# Fitting a minibinder to a nuclear transport factor 2 family protein

A phenylalanine juts from a beta strand of the target, a nuclear transport factor 2 family protein from Actinomycetes. Beside it, valines, an isoleucine and a methionine form a hydrophobic patch.

Target sequence: MTTTEIQNTERVTKIFEAFGRGDVAYILDQLADDARFVSHLDPVVPWAGEFSGKDNVARFFQALGGSVDVTDHPVNAVVAQDDTVVAMGDVSFSVRETGKIGSSSWVYIFKLANGQVHSYDQFNDPGLAEAFR

Starting 64-residue binder: MSKEGELFKLFKEVVNELVEKQKDGKEFLKEAVDAYMDYGITEEEKDIEEAIKKLKKIKKKLKK

Modelled complex:
Amino acid sequence: MTTTEIQNTERVTKIFEAFGRGDVAYILDQLADDARFVSHLDPVVPWAGEFSGKDNVARFFQALGGSVDVTDHPVNAVVAQDDTVVAMGDVSFSVRETGKIGSSSWVYIFKLANGQVHSYDQFNDPGLAEAFR
Amino acid sequence: MSKEGELFKLFKEVVNELVEKQKDGKEFLKEAVDAYMDYGITEEEKDIEEAIKKLKKIKKKLKK
């Protein structure tokens, strides 16, 4: 691993730690001003779609935190090449409005430059949306 | 299993192989990401099948 790849991996790891403690302010501080977050999910999911810029990324986290209680989010693997970090794992949650229990595998793709996250793409198994139907 | 589900599972398998191979396989990460993101997210069945084909090829290379 190059120095850049090590640093990018460490930054992504700290983002996961901040997510686990609910520290959205820390996560936003790691983003480029024009960072783009895309959740590739059915629109029935409250945090689905594209969120560009820090204000909109804050809304991504508000939609997520406002709609589900995440009960577990293990990171099972992280791999880096150049400016790309791919992480994968699982998530378990309850839907706040209904109490319905959901779970999914996920893959997150981060692109970084100069120590900042410029893009994040979230993919889940297609069954995640069923928790919201 | 849907084609989208098959593609997602296969992408996870490729990422696991890349983790196992570390420096020997990491050059394939971008190729795998490009295949998944450029073809698999369009939801067109033929593009999903092309992404599956590309990822299976990468997986075979990593298994060598």
């Amino acid at each position: 691993m190059t120095t850049t790849e090590i640093q990018n991996t460490e930054r992504v790891t700290k983002i996961f730690e901040a997510f686990g403690r609910g520290d959205v302010a820390y996560i936003l501080d790691q983003l480029a001003d024009d960072a783009r977050f895309v959740s590739h999910l059915d629109p029935v999911v409250p945090w689905a779609g594209e969120f560009s810029g820090k204000d909109n990324v804050a809304r991504f986290f508000q939609a997520l935190g406002g709609s589900v209680d995440v009960t577990d989010h293990p990171v099972n693997a992280v791999v880096a090449q150049d400016d790309t970090v791919v992480a994968m794992g699982d998530v378990s949650f309850s839907v706040r409005e209904t109490g319905k229990i959901g779970s999914s595998s996920w893959v997150y793709i981060f692109k970084l430059a100069n120590g900042q996250v410029h893009s994040y793409d979230q993919f889940n198994d297609p069954g995640l949306a069923e928790a919201f139907r | 299993m849907s084609k989208e589900g098959e593609l997602f599972k296969l992408f996870k398998e490729v990422v696991n192989e890349l983790v196992e191979k570390q420096k020997d396989g990491k050059e394939f990460l971008k190729e795998a990401v490009d295949a998944y993101m450029d073809y698999g997210i369009t939801e067109e069945e033929k593009d999903i099948e092309e992404a599956i084909k590309k990822l299976k090829k990468i997986k075979k290379k990593l298994k060598k």

The binder lays two helices across this patch, and its Phe8, Tyr36, Met37 and Ile41 surround that phenylalanine, target Phe123. All structures and binding outcomes here are computed, not measured. Each design makes replacements in the current lead, the best binder so far.

## Design 1

Does changing isoleucine 41 to threonine help or hurt?

Prediction: It helps. This loop residue keeps its contact with target Phe123 and adds target His40, whose polar ring may suit the smaller, hydroxyl-bearing threonine. The replacement carries forward.

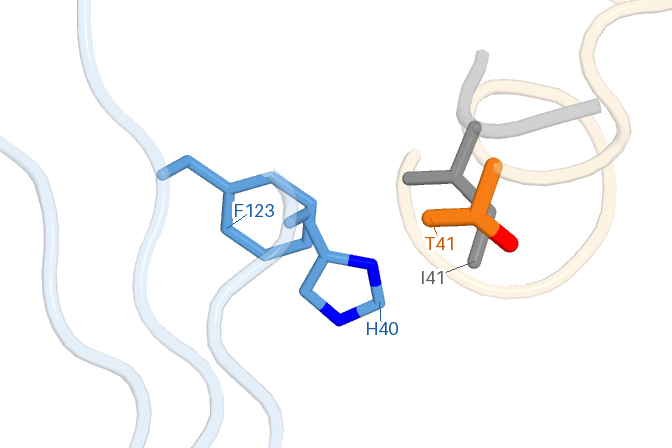
Isoleucine 41 to threonine near His40 and Phe123, with the old side chain gray, the new one orange and target residues blue. Here and below, any dashes link polar atoms that lie close in one sampled model; the description keeps to bonds found in a majority of the models.

## Design 2

True or false: changing glutamate 4 to isoleucine boosts affinity.

Prediction: False; affinity stays level. Both side chains only graze target Pro126 from the first helix, so isoleucine probably finds little to bury itself against. Glu4 stays.

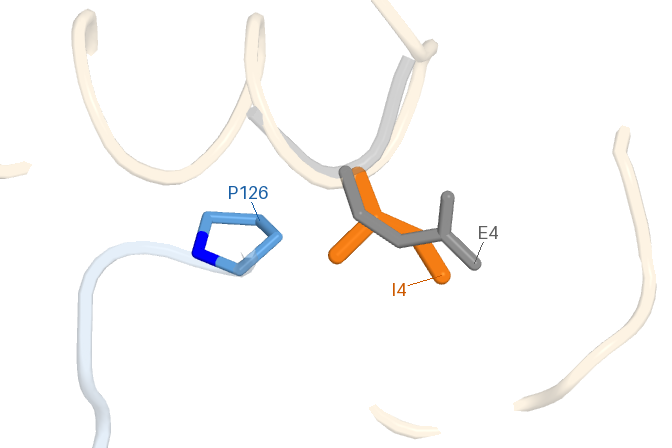
Glutamate 4 to isoleucine beside target Pro126.

## Design 3

Does changing methionine 37 to phenylalanine strengthen binding?

Prediction: No, binding weakens. Both residues reach target Ile109, Asp121 and Phe123 from the second helix, so the contacts leave the loss unexplained. Met37 stays.

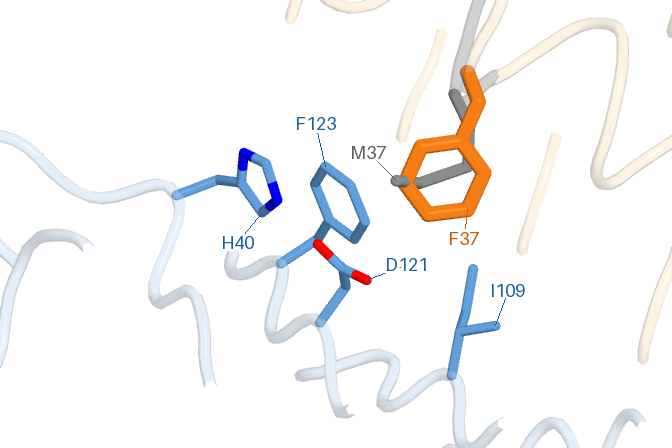
Methionine 37 to phenylalanine among target Ile109, Asp121 and Phe123.

## Design 4

Does a design changing glycine 5 to glutamate, asparagine 16 to glutamine and valine 19 to alanine outperform the current lead?

Prediction: Yes, it does. Along the first helix, Glu5 rests against target Pro126, which glycine only brushes. Gln16 keeps target Met88, while Ala19 eases off target Val79. Binder Leu18 now meets that valine, and binder Lys30 leans on target Gln81. All three replacements carry forward, their separate contributions unknown.

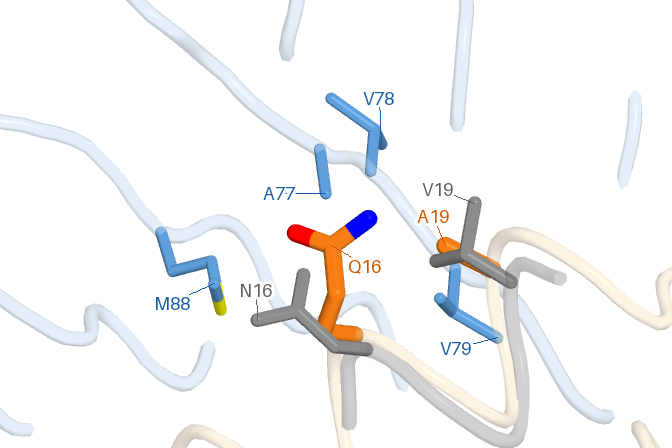
Valine 19 to alanine and asparagine 16 to glutamine near target Val79 and Met88.

## Design 5

Does changing valine 15 to aspartate and phenylalanine 28 to lysine help or hurt?

Prediction: It hurts badly, and the binder can no longer be placed reliably. In the current lead, Val15 covers target Val86 and Met88, while Phe28 hardly reaches target Gln81. A charge on the hydrophobic patch is the likelier cause, though neither replacement is isolated. Both are dropped.

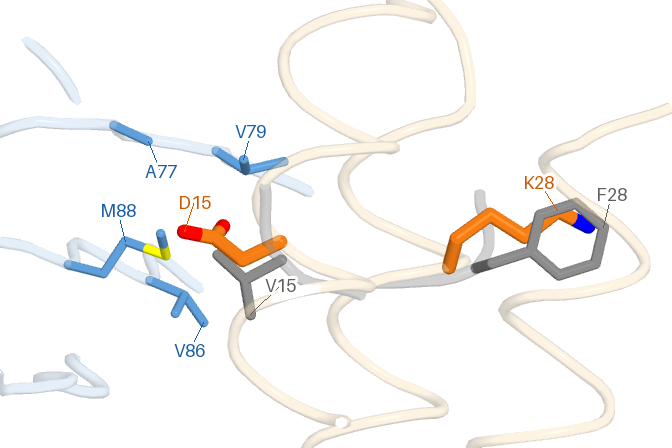
Valine 15 to aspartate and phenylalanine 28 to lysine, overlaid on the earlier pose near target Val86 and Met88.

## Design 6

True or false: changing glutamine 16 to leucine, lysine 26 to glutamine and leucine 29 to glutamate raises affinity.

Prediction: False; affinity falls steeply. On the second helix, Leu29 nestles against target Val79, Ala80, Gln81 and Val86 and makes a backbone hydrogen bond to Gln81. Glu29 merely skims Gln81. Leu16 largely leaves target Met88, and Gln26 loses lysine's salt bridge to target Glu5. Lost hydrophobic packing plausibly matters most. None is kept.

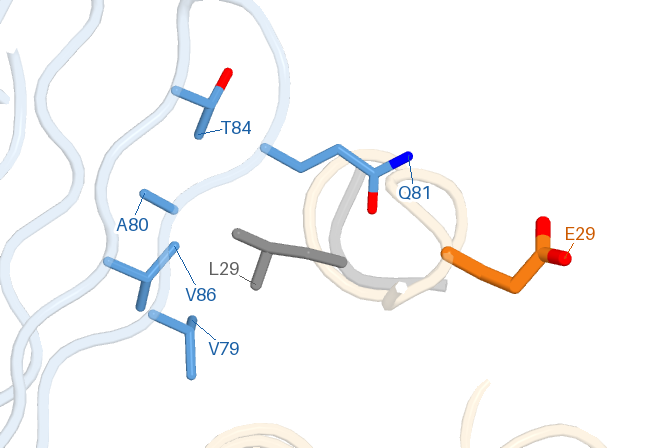
Leucine 29 to glutamate near target Val79, Gln81 and Val86.

## Design 7

Does changing valine 15 to leucine strengthen binding?

Prediction: No, binding stays about the same. Leucine holds target Val86 and trades Met88 for Val107, while binder Phe11, Lys12 and Gln16 lose some packing. The longer side chain seems to redistribute contact without benefit. Val15 stays.

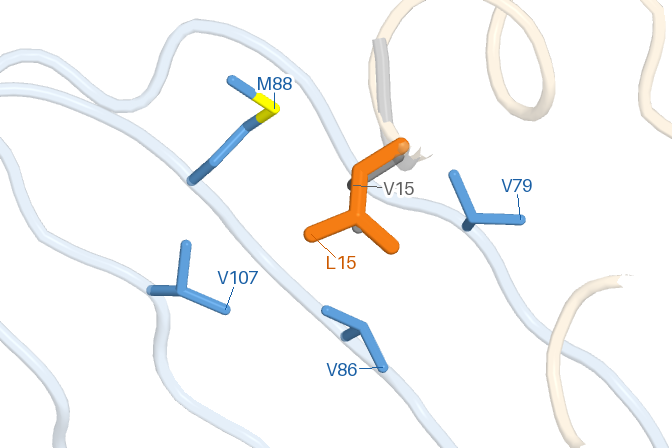
Valine 15 to leucine among target Val86, Met88 and Val107.

## Design 8

Does the leucine 29 to histidine design outperform the current lead?

Prediction: No, it falls far short. Histidine reaches leucine's target neighbors plus Thr84, but binder Glu27 and Lys30 lose, respectively, a backbone hydrogen bond and packing with target Gln81. Together with the glutamate result, this suggests that position 29 needs a nonpolar side chain. Leu29 stays.

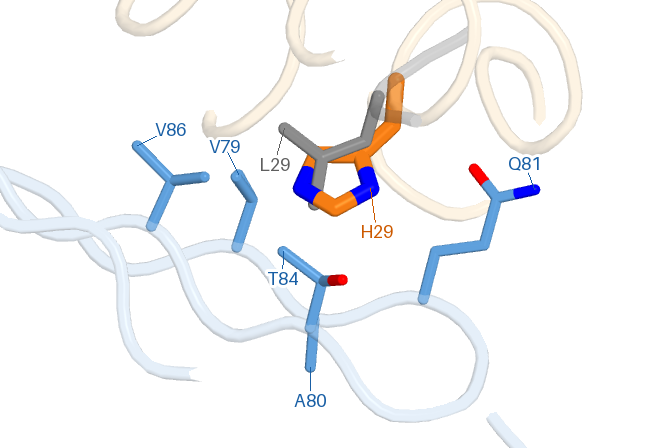
Leucine 29 to histidine near target Val79, Gln81, Thr84 and Val86.

## Design 9

Does changing lysine 30 to glutamate help or hurt?

Prediction: Neither. A salt bridge with target Asp82 becomes a meeting of like charges, perhaps offset by a new hydrogen bond to target Thr84. The backbone bond to target Gln81 survives. Lys30 stays.

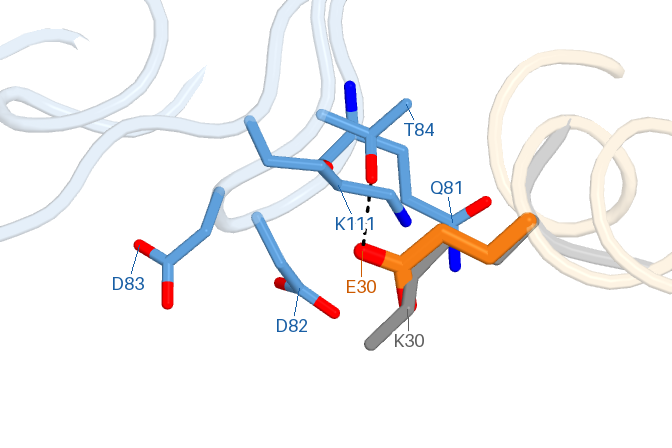
Lysine 30 to glutamate near target Gln81, Asp82 and Thr84.

## Design 10

True or false: changing valine 15 to isoleucine and glutamate 27 to asparagine boosts affinity.

Prediction: True, affinity rises. Ile15 retains valine's branching and its hold on target Val86 and Met88, and extends to Val107. In the loop, Asn27 keeps the backbone bond to target Gln81, packs against it and hydrogen-bonds to the backbone of target Ala80. Either gain could outweigh the loss of binder Lys26's salt bridge. Both replacements carry forward.

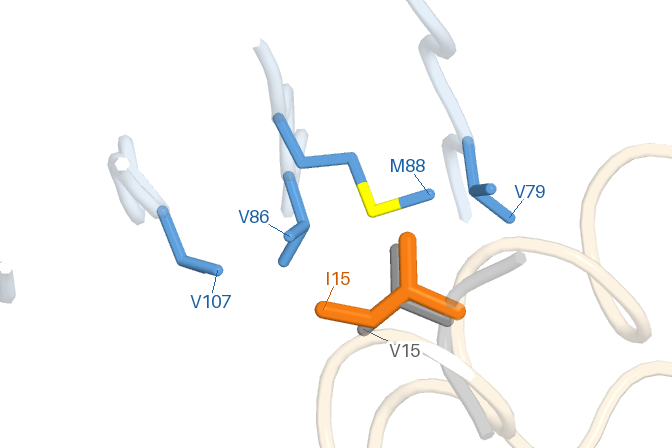
Valine 15 to isoleucine among target Val86, Met88 and Val107.

## Design 11

Does changing phenylalanine 8 to histidine, valine 33 to leucine and methionine 37 to phenylalanine strengthen binding?

Prediction: No, binding gets much weaker. On the first helix, the more polar His8 hydrogen-bonds to target Ser105 but gives up Val107 and Phe123. Leu33 adds target Val86, and Phe37 keeps methionine's partners. Losing Phe8 probably contributes, though Phe37 is already unfavorable alone. All are dropped.

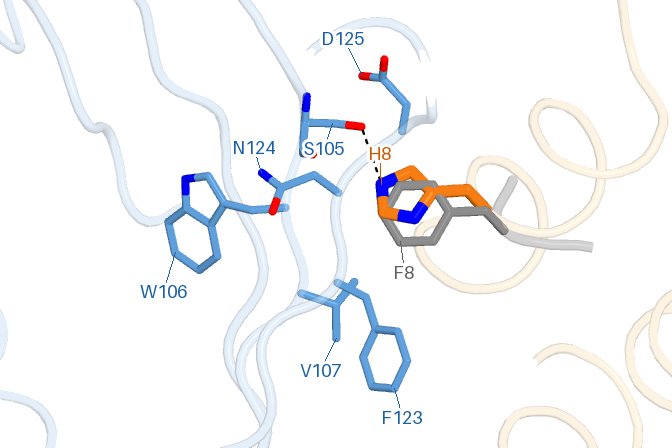
Phenylalanine 8 to histidine near target Ser105, Val107 and Phe123.

## Design 12

Does a design changing alanine 19 to isoleucine, glutamine 22 to asparagine and asparagine 27 to valine outperform the current lead?

Prediction: No, it underperforms. Ile19 settles against target Val79, but Asn22 loses glutamine's glancing contacts. Val27, lacking a side-chain amide, forfeits the hydrogen bond to target Ala80, which may explain part of the decline. None carries forward.

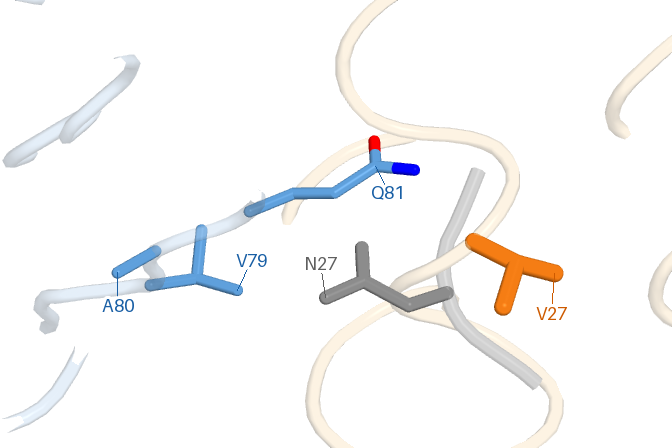
Asparagine 27 to valine beside target Val79, Ala80 and Gln81.

## Design 13

Does changing methionine 37 to leucine help or hurt?

Prediction: Neither. Leucine meets the same target residues, Ile109, Asp121 and Phe123. Close to methionine in size, it may fit more easily than phenylalanine's rigid ring. Met37 stays.

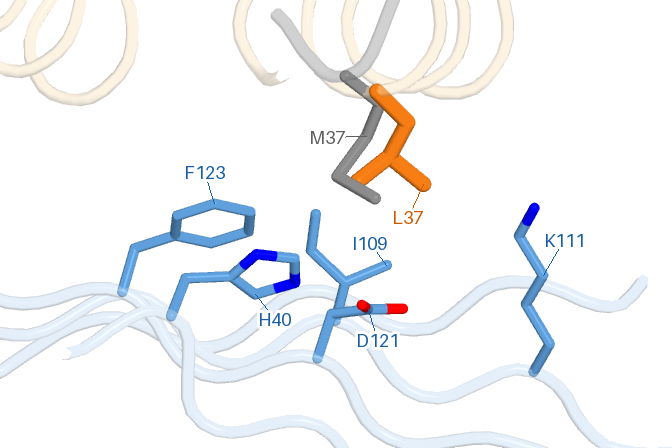
Methionine 37 to leucine among target Ile109, Asp121 and Phe123.

## Design 14

True or false: changing isoleucine 15 to phenylalanine and tyrosine 36 to glutamine raises affinity.

Prediction: False; affinity drops. Phe15 keeps target Val86 but loses Met88 and Val107, and binder Asn27 lets go of target Gln81. Gln36 still touches target Phe123. Excess bulk at 15 or the missing ring at 36 could be responsible. Neither is kept.

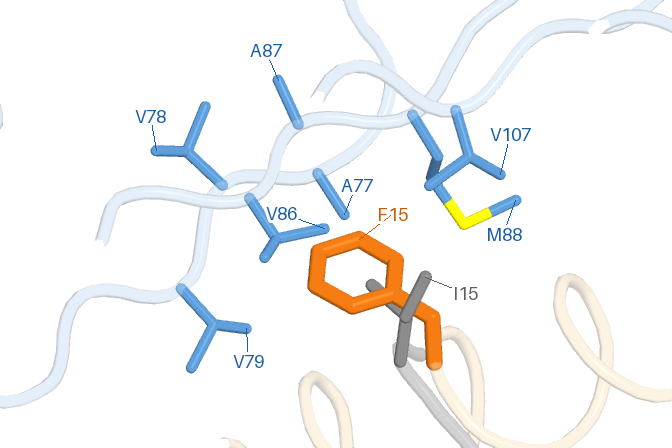
Isoleucine 15 to phenylalanine near target Val86, Met88 and Val107.

## Design 15

Does changing glutamate 17 to leucine strengthen binding?

Prediction: No, binding is essentially unchanged. Neither side chain makes lasting contact with the target from this first-helix position, which likely explains the indifference. Glu17 stays.

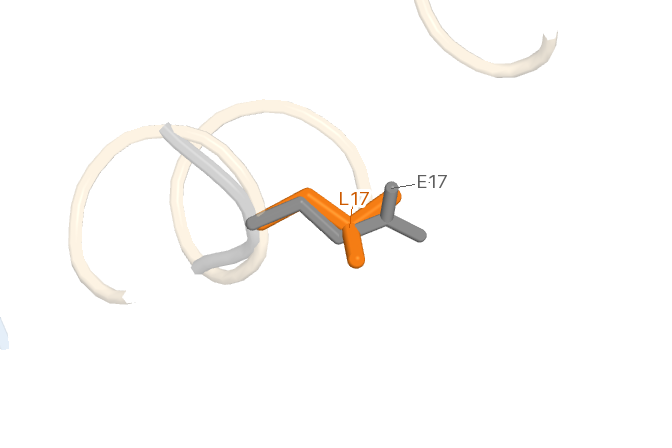
Glutamate 17 to leucine, with no target residue close enough to draw.

## Design 16

Does a design changing glutamate 5 to glutamine, glutamine 22 to alanine and methionine 37 to isoleucine outperform the current lead?

Prediction: No, they perform alike. Gln5 still rests on target Pro126, and position 22 remains peripheral. Ile37 loses target Asp121 but keeps Ile109 and Phe123, apparently preserving enough hydrophobic contact. The current lead stands.

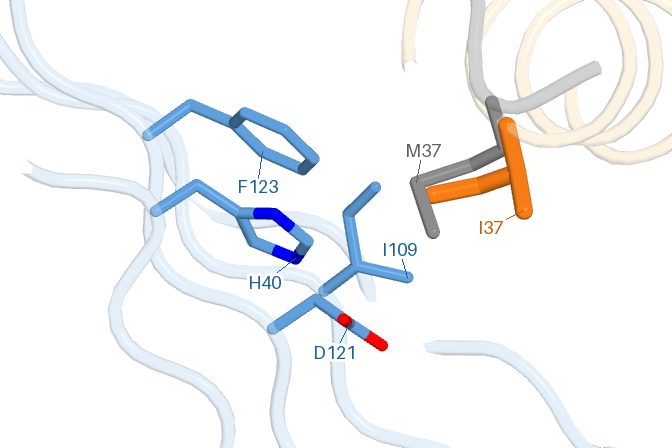
Methionine 37 to isoleucine among target Ile109, Asp121 and Phe123.

## What this target wants

The overall best is design 10, predicted to bind far better than the starting binder. It carries Glu5, Ile15, Gln16, Ala19, Asn27 and Thr41.

Final sequence: MSKEEELFKLFKEVIQELAEKQKDGKNFLKEAVDAYMDYGTTEEEKDIEEAIKKLKKIKKKLKK

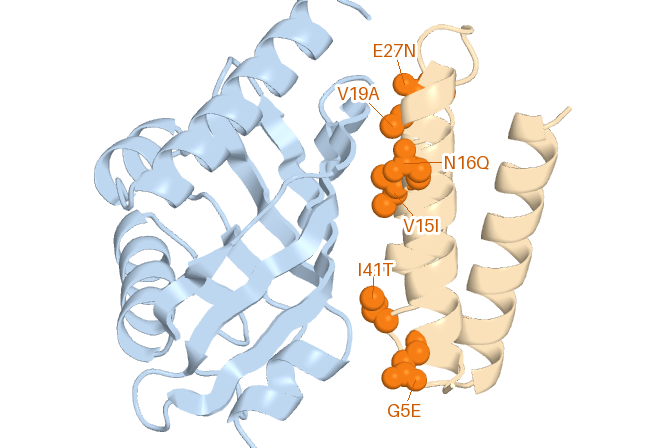
The final complex, with the target pale blue, the binder pale orange and side chains that differ from the start as orange spheres.

The predictions favor well-fitted hydrophobic side chains across the target's strands. The clearest case is binder Leu29 against target Val79 and Val86. Binder positions 15 and 37 suit medium-sized, nonaromatic hydrophobic residues. Binder Phe8 and Tyr36 cover target Phe123, though both are replaced only in combinations, and binder Phe11 and Val33 meet target Ile109 but go untested.

At the margins, the predictions favor small polar loop residues: threonine at binder position 41 and possibly asparagine at 27, where it can bond to the target's backbone. They disfavor charged or polar side chains at 29, phenylalanine at 37 and, less certainly, charge or a large ring at 15. Adding hydrophobic residues where the binder scarcely meets the target brings no predicted gain.